# Designing a nanobody against a DUF6036 domain-containing protein

Target, a DUF6036 domain-containing protein from an Aerophobetes bacterium: MNLDMKSVKRELLNLKRIGNRWERRLFFAAIISEFLQKKHQMDLVVVGGNAVEFYTLGSYSTEDIDIVVTNFGIVENLLQYLDFEKIDRIWYREDIDISIDPVGSELAGDPKRVSRVSIKDKTVQVIGLEDIIVDRLNALIHWKSEQDGLWAQEIVAIHQEDIDWKYLEQRCKKKQVTSALEEIKEKIKPEDERI

Starting nanobody, numbered sequentially along the chain: QVQLQESGGGLVQAGGSLRLSCAASGSVFRILYAGWYRQAPGKQRELVAHSISEIIFIYADSVKGRFTISRDNAKNTVYLQMNSLKPEDTAVYYCNAWFRDADGGLGKYWGQGTQVTVSS

Structure prediction before any mutation:
């Protein structure tokens, strides 16, 4: 009998008690993350649109939970046990409206810069602030997604006091998106400090 | 206009507790997100805690398990409960918050800071 998977299954029964859907998705990721860490000493990092959703305080909307884990098989075995259906690469369970996509095994960013996020009684890792900004600027410049440029701008506006600018600028130079970052800096440059 | 005012700082012995408050005044409709930062002399300001939502929080590793951020939206007030204080926690503590005002406008505001001094 697999008691750890059974306890995860029980915790999923309470997901719908979280009324806000983006918070519910993040809590699901946290449930899975704690199982992987406890049972398999494996990290899970939330990336992509779900990370954008987190850093924009829920203003961005996404349907899938994108994760990076080193062993897809372990995650897929758990999702199968939890009655998820697999369609192509995405795992979905209709009654709880959760879609999850193991998108890679190596974080496109610095693992030491991940945000350690507490949600209710659990913890989950989200790709670092600077790295998600680079991700969205990469989409703007190299995939011509103008909307993702606007999301990068919003993330910078909300979190600018927490940005390691040397690291962000270095990453942007490496990814050839420096001009997009400078344009954002010009748009948010006036300080609006109220006391 | 919105103003933020911290209170609750002071001198406390190591192992003690303090509760900081950050009260918003003016045309405040709703707190969207709030945070506590601190700055020790000669050091850069660092994040202590964010309240991303009513159930989602970020804490600096150095305070996790000891500090708790919370808020009372009815009073437009953000709190930082600090337990098991250490001399390393000595700093000026600042709150910031992102508010939606009564006209629907968005603004980010900083308090003036409150001194916390932890003696050994």
């Amino acid at each position: 009998m697999n008691l750890d998977m059974k306890s995860v299954k029980r915790e999923l029964l309470n997901l719908k008690r979280i009324g806000n859907r983006w918070e519910r998705r993040l809590f699901f990721a946290a449930i899975i993350s704690e199982f992987l860490q406890k049972k398999h000493q494996m990290d899970l990092v939330v990336v992509g649109g779900n990370a954008v959703e987190f850093y924009t305080l829920g203003s961005y909307s996404t349907e899938d939970i994108d994760i990076v884990v080193t062993n897809f098989g372990i995650v897929e075995n758990l999702l199968q046990y939890l009655d998820f259906e697999k369609i192509d690469r995405i795992w979905y369970r209709e009654d709880i409206d959760i879609s999850i996509d193991p998108v890679g095994s190596e974080l496109a960013g610095d693992p030491k810069r991940v945000s350690r996020v507490s949600i209710k009684d659990k913890t989950v890792q989200v790709i670092g602030l600077e790295d998600i900004i680079v991700d969205r600027l990469n989409a703007l410049i190299h995939w011509k997604s103008e909307q993702d440029g606007l999301w990068a701008q919003e993330i910078v506006a909300i979190h600018q006091e927490d940005i390691d600018w040397k690291y962000l600028e270095q990453r942007c130079k490496k990814k050839q998106v420096t001009s997009a970052l400078e344009e954002i800096k010009e748009k948010i440059k006036p300080e609006d400090e109220r006391i | 206009q919105v103003q933020l005012q911290e209170s609750g700082g002071g001198l406390v012995q190591a192992g003690g507790s303090l509760r900081l408050s950050c009260a918003a005044s003016g045309s405040v409709f709703r707190i969207l997100y709030a945070g506590w930062y601190r700055q020790a002399p000669g050091k850069q300001r660092e994040l202590v805690a964010h309240s991303i939502s009513e159930i989602i929080f970020i804490y600096a590793d150095s305070v996790k398990g000891r500090f708790t951020i919370s808020r009372d939206n009815a009073k437009n007030t953000v709190y930082l409960q600090m337990n098991s204080l250490k001399p390393e926690d000595t700093a000026v503590y600042y709150c910031n918050a992102w508010f939606r005002d009564a006209d629907g406008g968005l603004g980010k505001y900083w308090g003036q800071g409150t001194q916390v001094t932890v003696s050994s």

All structures and binding effects here are computed rather than measured, and could be mistaken.

## I52Y

Q: The binder's Ile52, in CDR2, rests against target Phe54 and Leu57. Which is predicted to bind more tightly, the I52Y mutant or the starting design?

A: The mutant, which becomes the current lead. Tyr52 keeps both contacts and also reaches target His159, while binder Tyr33 gains contacts with target His159 and Asp162. The longer aromatic side chain probably fills spare room.

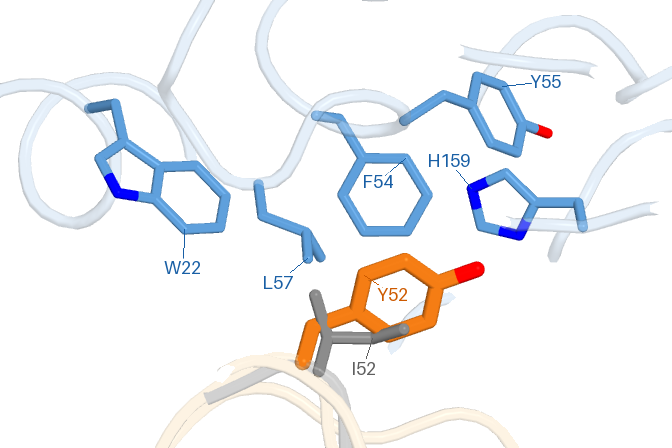
I52Y, with the old side chain gray, the new one orange, and target residues including Phe54, Leu57 and His159 blue. In every panel, a dashed line is a polar contact in that particular model; the text follows the consensus of the predictions, so the two can differ.

## Y59Q

Q: The binder's Tyr59, in CDR2, only grazes target Ser118. What does Y59Q do to predicted affinity?

A: It lowers it sharply. Gln59 makes no lasting contact. Binder Trp98 gains target Leu57, but binder Tyr33 and Tyr37 lose contacts around target Asp162. Tyr59 may therefore support the binder's shape or orientation.

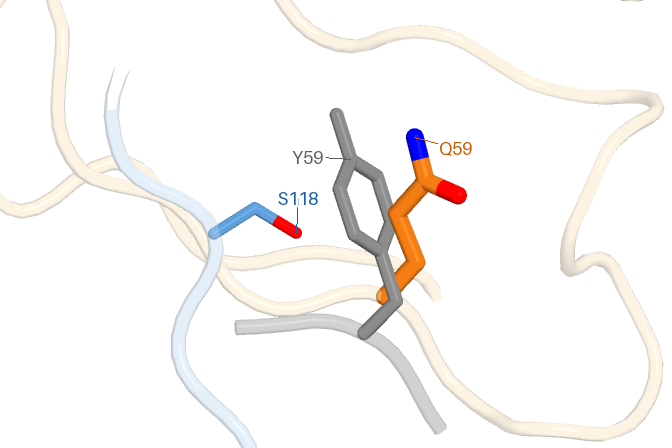
Y59Q beside target Ser118.

## I55W

Q: The binder's Ile55, in CDR2, nestles among target Ile18, Glu23, Ile119 and Lys120, sharing a backbone hydrogen bond with Lys120. Is I55W predicted to be affinity-enhancing, affinity-reducing or neutral?

A: Affinity-reducing. Trp55 keeps the backbone bond and touches Glu23 and Lys120, but loses both target isoleucines. A broad, flat ring seems a poor match for this aliphatic niche.

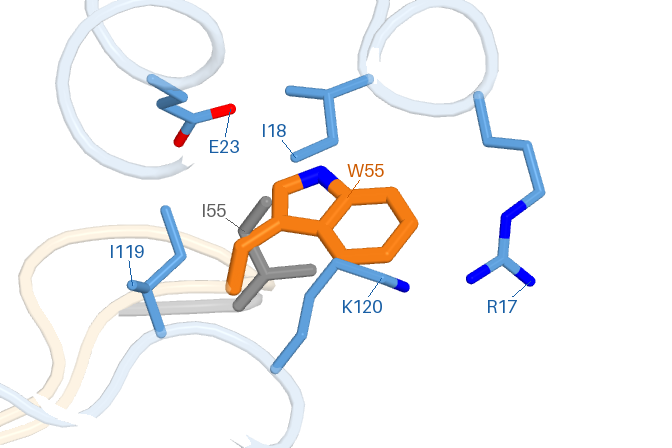
I55W with target Ile18, Glu23, Ile119 and Lys120.

## F57M

Q: The binder's Phe57, in CDR2, forms a backbone hydrogen bond with target Ser118. Would F57M be expected to give a better binder than the current lead?

A: No, an equivalent one, so Phe57 stays. Met57 makes the same bond, suggesting that the main chain does the work here.

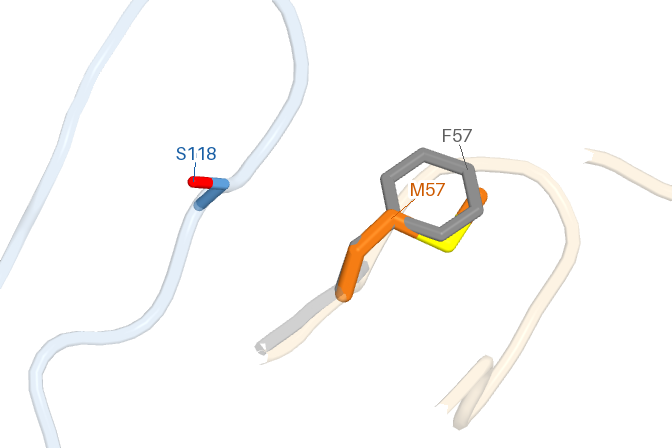
F57M beside target Ser118.

## H50F

Q: The binder's His50, in CDR2, lies against target Asp162 and hydrogen-bonds to it. How does H50F affect the computed favourability of binding?

A: It drops steeply. Phe50 has no stable contact. Binder Tyr33 loses target His159 and Asp162, and binder Tyr52 loses His159, while binder Tyr33 and Trp98 make new contacts with target Leu57. A larger, nonpolar ring beside a carboxylate probably unsettles the whole patch.

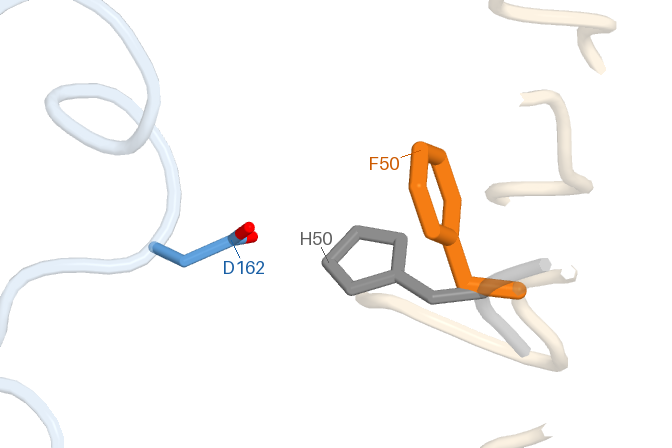
H50F beside target Asp162.

## K108F

Q: The binder's Lys108, in CDR3, forms a salt bridge with target Glu161. Does predicted binding rise after K108F?

A: No, it falls a long way. Phe108 merely leans on Glu161, and a new contact between binder Tyr59 and target Ser118 does not compensate. The likely cost is giving an acidic group a bulky neighbour that cannot hydrogen-bond to it.

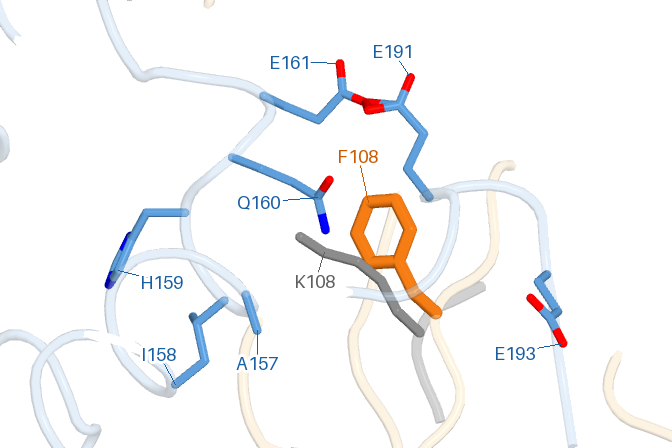
K108F near target Ala157 through Glu161.

## I55S

Q: Binder Ile55 touches target Ile18, Glu23, Ile119 and Lys120. Which is modelled to bind more tightly, the I55S mutant or the current lead?

A: The current lead. Ser55 keeps the backbone bond to Lys120 and hydrogen-bonds to Glu23, but gives up the packing. Serine and tryptophan both lose target Ile18 and Ile119, so a snug hydrophobic fit appears to matter.

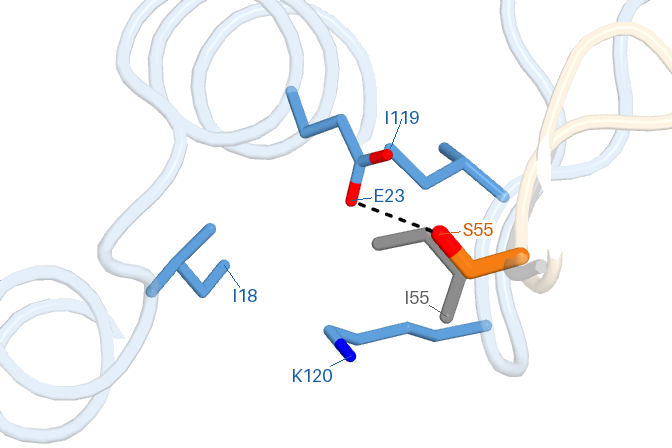
I55S with target Ile18, Glu23, Ile119 and Lys120.

## I58W

Q: The binder's Ile58, in CDR2, sits against target Phe54 and Val117. What does I58W do to predicted affinity?

A: It lowers it. Trp58 retains only Val117, and binder Tyr52 loses target His159. The indole may be too bulky for this spot between a target helix and strand.

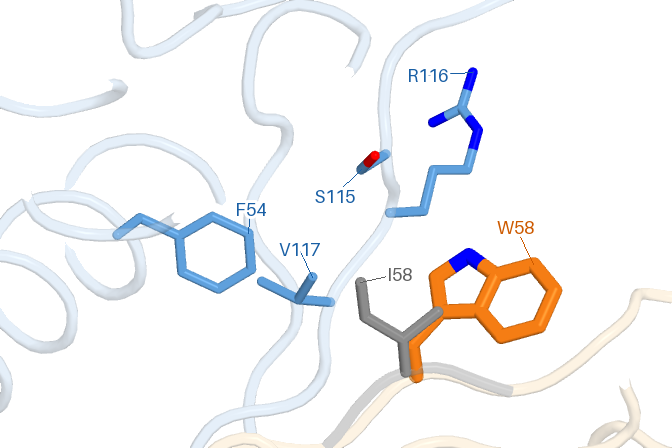
I58W with target Phe54, Ser115, Arg116 and Val117.

## Y109D

Q: The binder's Tyr109, in CDR3, has no persistent target contact in the current lead. Is Y109D predicted to enhance affinity, reduce it or leave it alone?

A: It is neutral, and Tyr109 stays. Asp109 just brushes Ile195, the target's last residue. This position seems too peripheral for even an added charge to matter.

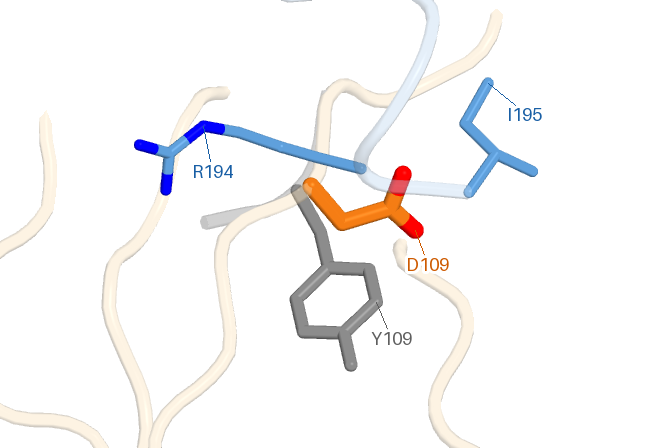
Y109D near target Arg194 and Ile195.

## Y33L

Q: The binder's Tyr33, in CDR1, touches target Leu57, Ile158 and His159 and hydrogen-bonds to Asp162. Would Y33L be expected to give a better binder?

A: Yes, and it joins I52Y in the current lead. Leu33 keeps only Leu57 and Ile158, so the contacts alone do not explain the gain. Leucine may fit these aliphatic partners with less crowding.

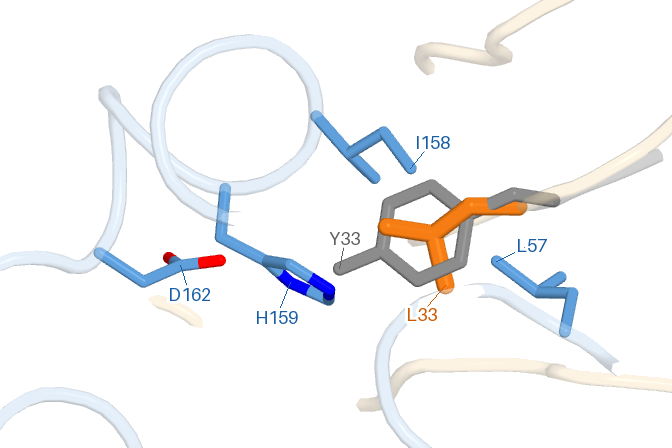
Y33L with target Leu57, Ile158, His159 and Asp162.

## L33S

Q: Binder Leu33 now lies against target Leu57 and Ile158. How does L33S affect the computed favourability of binding?

A: It goes down markedly. Ser33 reaches only Leu57, which binder Trp98 now also touches, and binder His50 loses its hydrogen bond to target Asp162. Shrinking the side chain evidently helps only while enough nonpolar bulk remains to cover both partners.

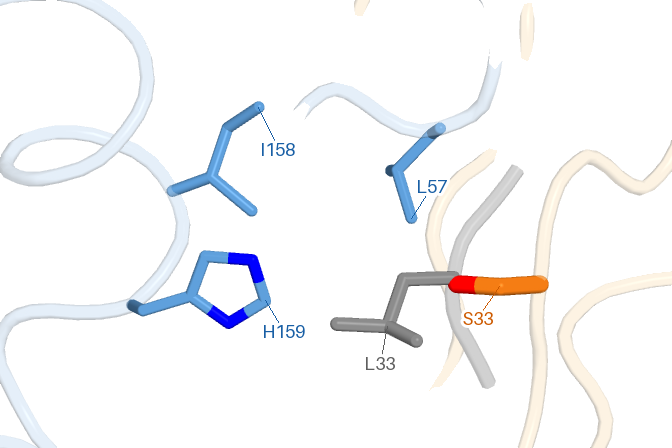
L33S with target Leu57, Ile158 and His159.

## E54K

Q: The binder's Glu54, in CDR2, has only a glancing contact with target Glu23. Does predicted binding rise after E54K?

A: No, it falls. A positive charge near Glu23 might look attractive, but Lys54 finds no steady partner. The contacts leave this loss unexplained.

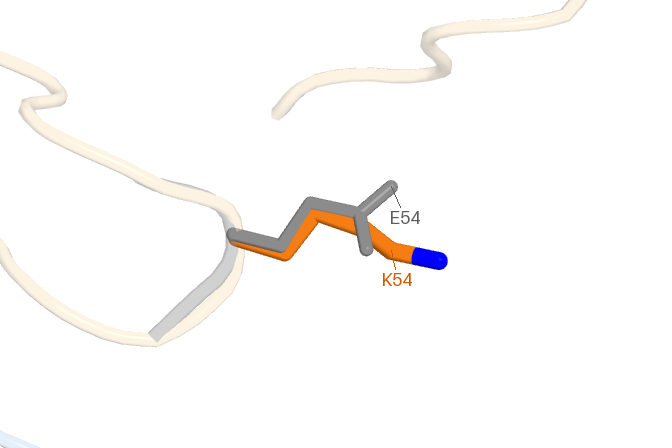
E54K, with no target residue near enough to be drawn.

## W98R

Q: The binder's Trp98, in CDR3, rests on target Ile158. Which is predicted to bind more tightly, the W98R mutant or the current lead?

A: The mutant, so W98R is carried forward. Arg98 hydrogen-bonds to the Ile158 backbone and forms salt bridges with target Glu161 and Asp162. Binder Leu32, Arg100 and Leu106 also engage target Leu57, Glu154 and Ala157, respectively. A guanidinium group suits this acidic patch, apparently outweighing the loss of binder His50's bond to Asp162 and binder Trp110's contact with Glu161.

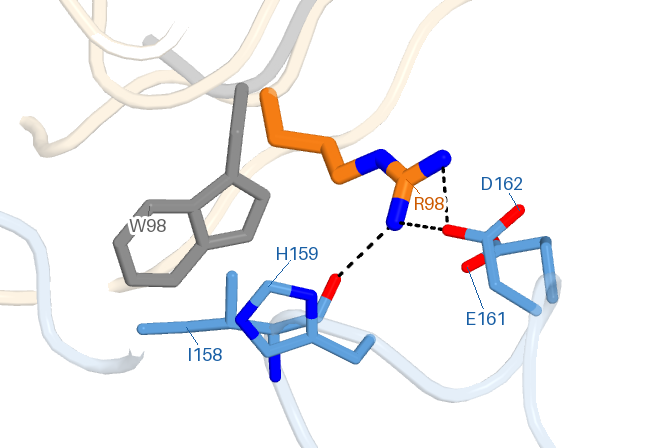
W98R with target Ile158, His159, Glu161 and Asp162.

## K108S

Q: Binder Lys108 now hydrogen-bonds to target Gln160 and the Ala157 backbone, besides lying against Glu161 in a salt bridge. What does K108S do to predicted affinity?

A: Nothing meaningful, and Lys108 stays. Ser108 and binder Trp110 each hydrogen-bond to Glu161. With binder Arg98 now supplying positive charge nearby, a small polar residue may suffice.

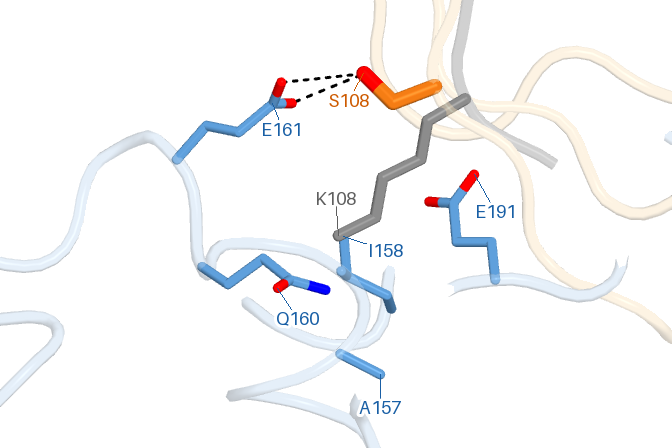
K108S with target Ala157, Ile158, Gln160 and Glu161.

## K108N

Q: Binder Lys108 still contacts target Ala157, Gln160 and Glu161. Is K108N predicted to be affinity-enhancing, affinity-reducing or neutral?

A: Neutral, so the current lead stands. Asn108 hydrogen-bonds to Glu161, whose salt bridge passes from binder Arg98 to binder framework residue Arg45. Hydrogen bonding may be what separates lysine, serine and asparagine from phenylalanine, although K108F was tested without Arg98.

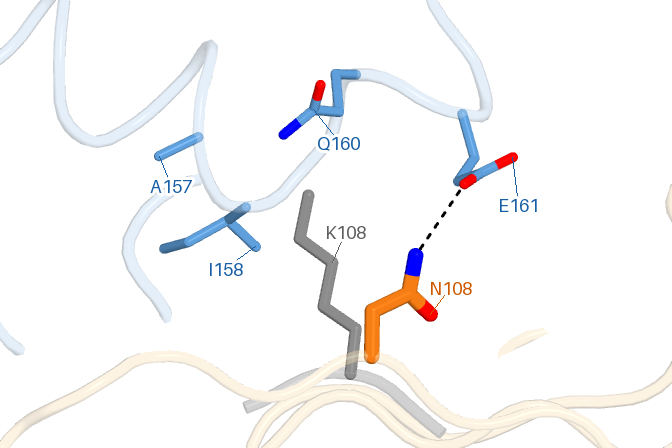
K108N with target Ala157, Ile158, Gln160 and Glu161.

## R100Y

Q: The binder's Arg100, in CDR3, forms a salt bridge with target Glu154. Would R100Y be expected to give a better binder?

A: No, a comparable one, and Arg100 stays. Tyr100 lies against Glu154 and hydrogen-bonds to it, which plausibly makes up for the lost charge pairing.

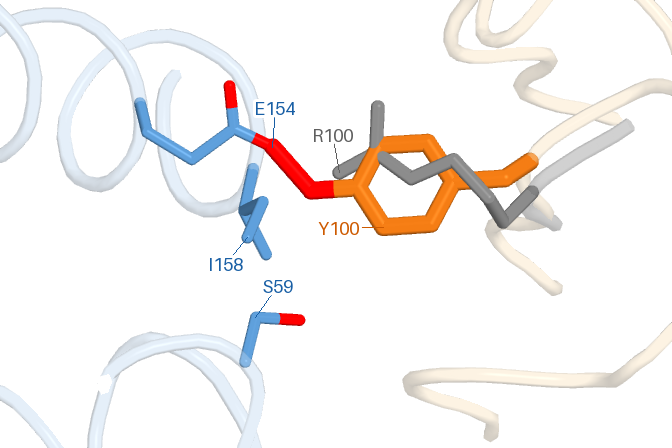
R100Y with target Ser59, Glu154 and Ile158.

## I58L

Q: Binder Ile58 touches target Phe54 and Val117. How does I58L affect the computed favourability of binding?

A: It is essentially unaffected, and Ile58 stays. Leu58 shifts to target Ser115, and binder Tyr52 loses target His159. Since I58W also loses the Phe54 and His159 contacts, its penalty more likely reflects bulk than those losses.

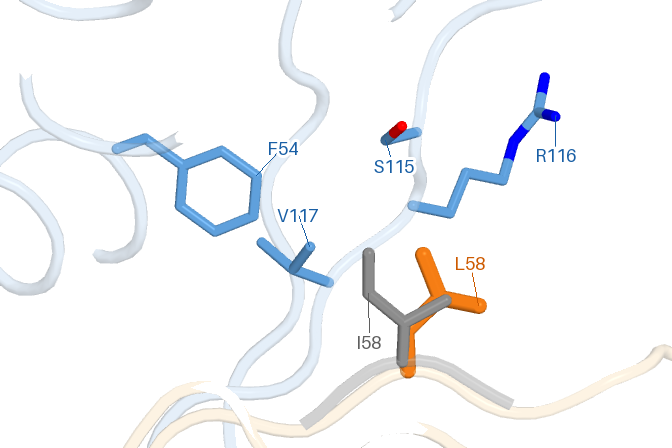
I58L with target Phe54, Ser115, Arg116 and Val117.

## The final design

The best design carries the changes I52Y, Y33L and W98R. It is predicted to bind far better than the start, with a confidently modelled interface.

Final sequence: QVQLQESGGGLVQAGGSLRLSCAASGSVFRILLAGWYRQAPGKQRELVAHSYSEIIFIYADSVKGRFTISRDNAKNTVYLQMNSLKPEDTAVYYCNARFRDADGGLGKYWGQGTQVTVSS

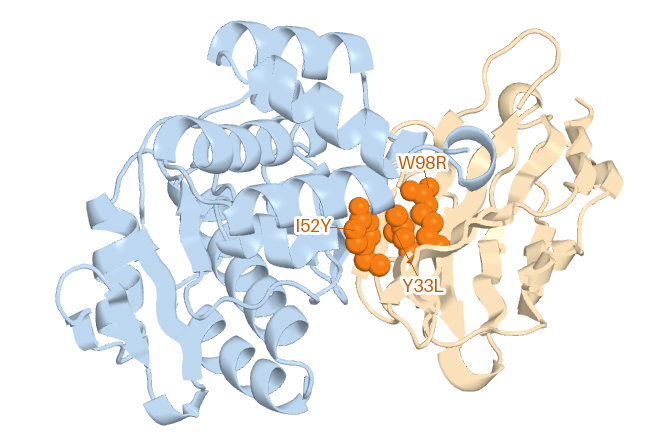
The final complex, with the target pale blue, the binder pale orange and the side chains that differ from the start as orange spheres.

## What this target wants

The predictions favor a CDR2 that combines backbone pairing with fitted hydrophobic side chains. Binder positions 55 and 57 bond to the main chain of target Lys120 and Ser118. Isoleucine suits position 55, methionine or phenylalanine serves at 57, and isoleucine or leucine at 58. Binder Ile56, never varied, sits among target Trp22, Glu23, Leu26 and Ile119.

Around target Phe54, Leu57, Ile158 and His159, the models prefer tyrosine at binder position 52 and a medium-sized aliphatic residue, leucine, at 33. Acidic target Glu154, Glu161 and Asp162 call for polar partners: arginine at binder position 98 and side chains able to donate hydrogen bonds at 100 and 108.

The predictions argue against tryptophan at binder positions 55 and 58, serine at 33 and 55, and phenylalanine at 50 and 108. They also favor keeping binder Glu54 and Tyr59, where the replacements tried weaken modelled binding even though these residues hardly contact the target.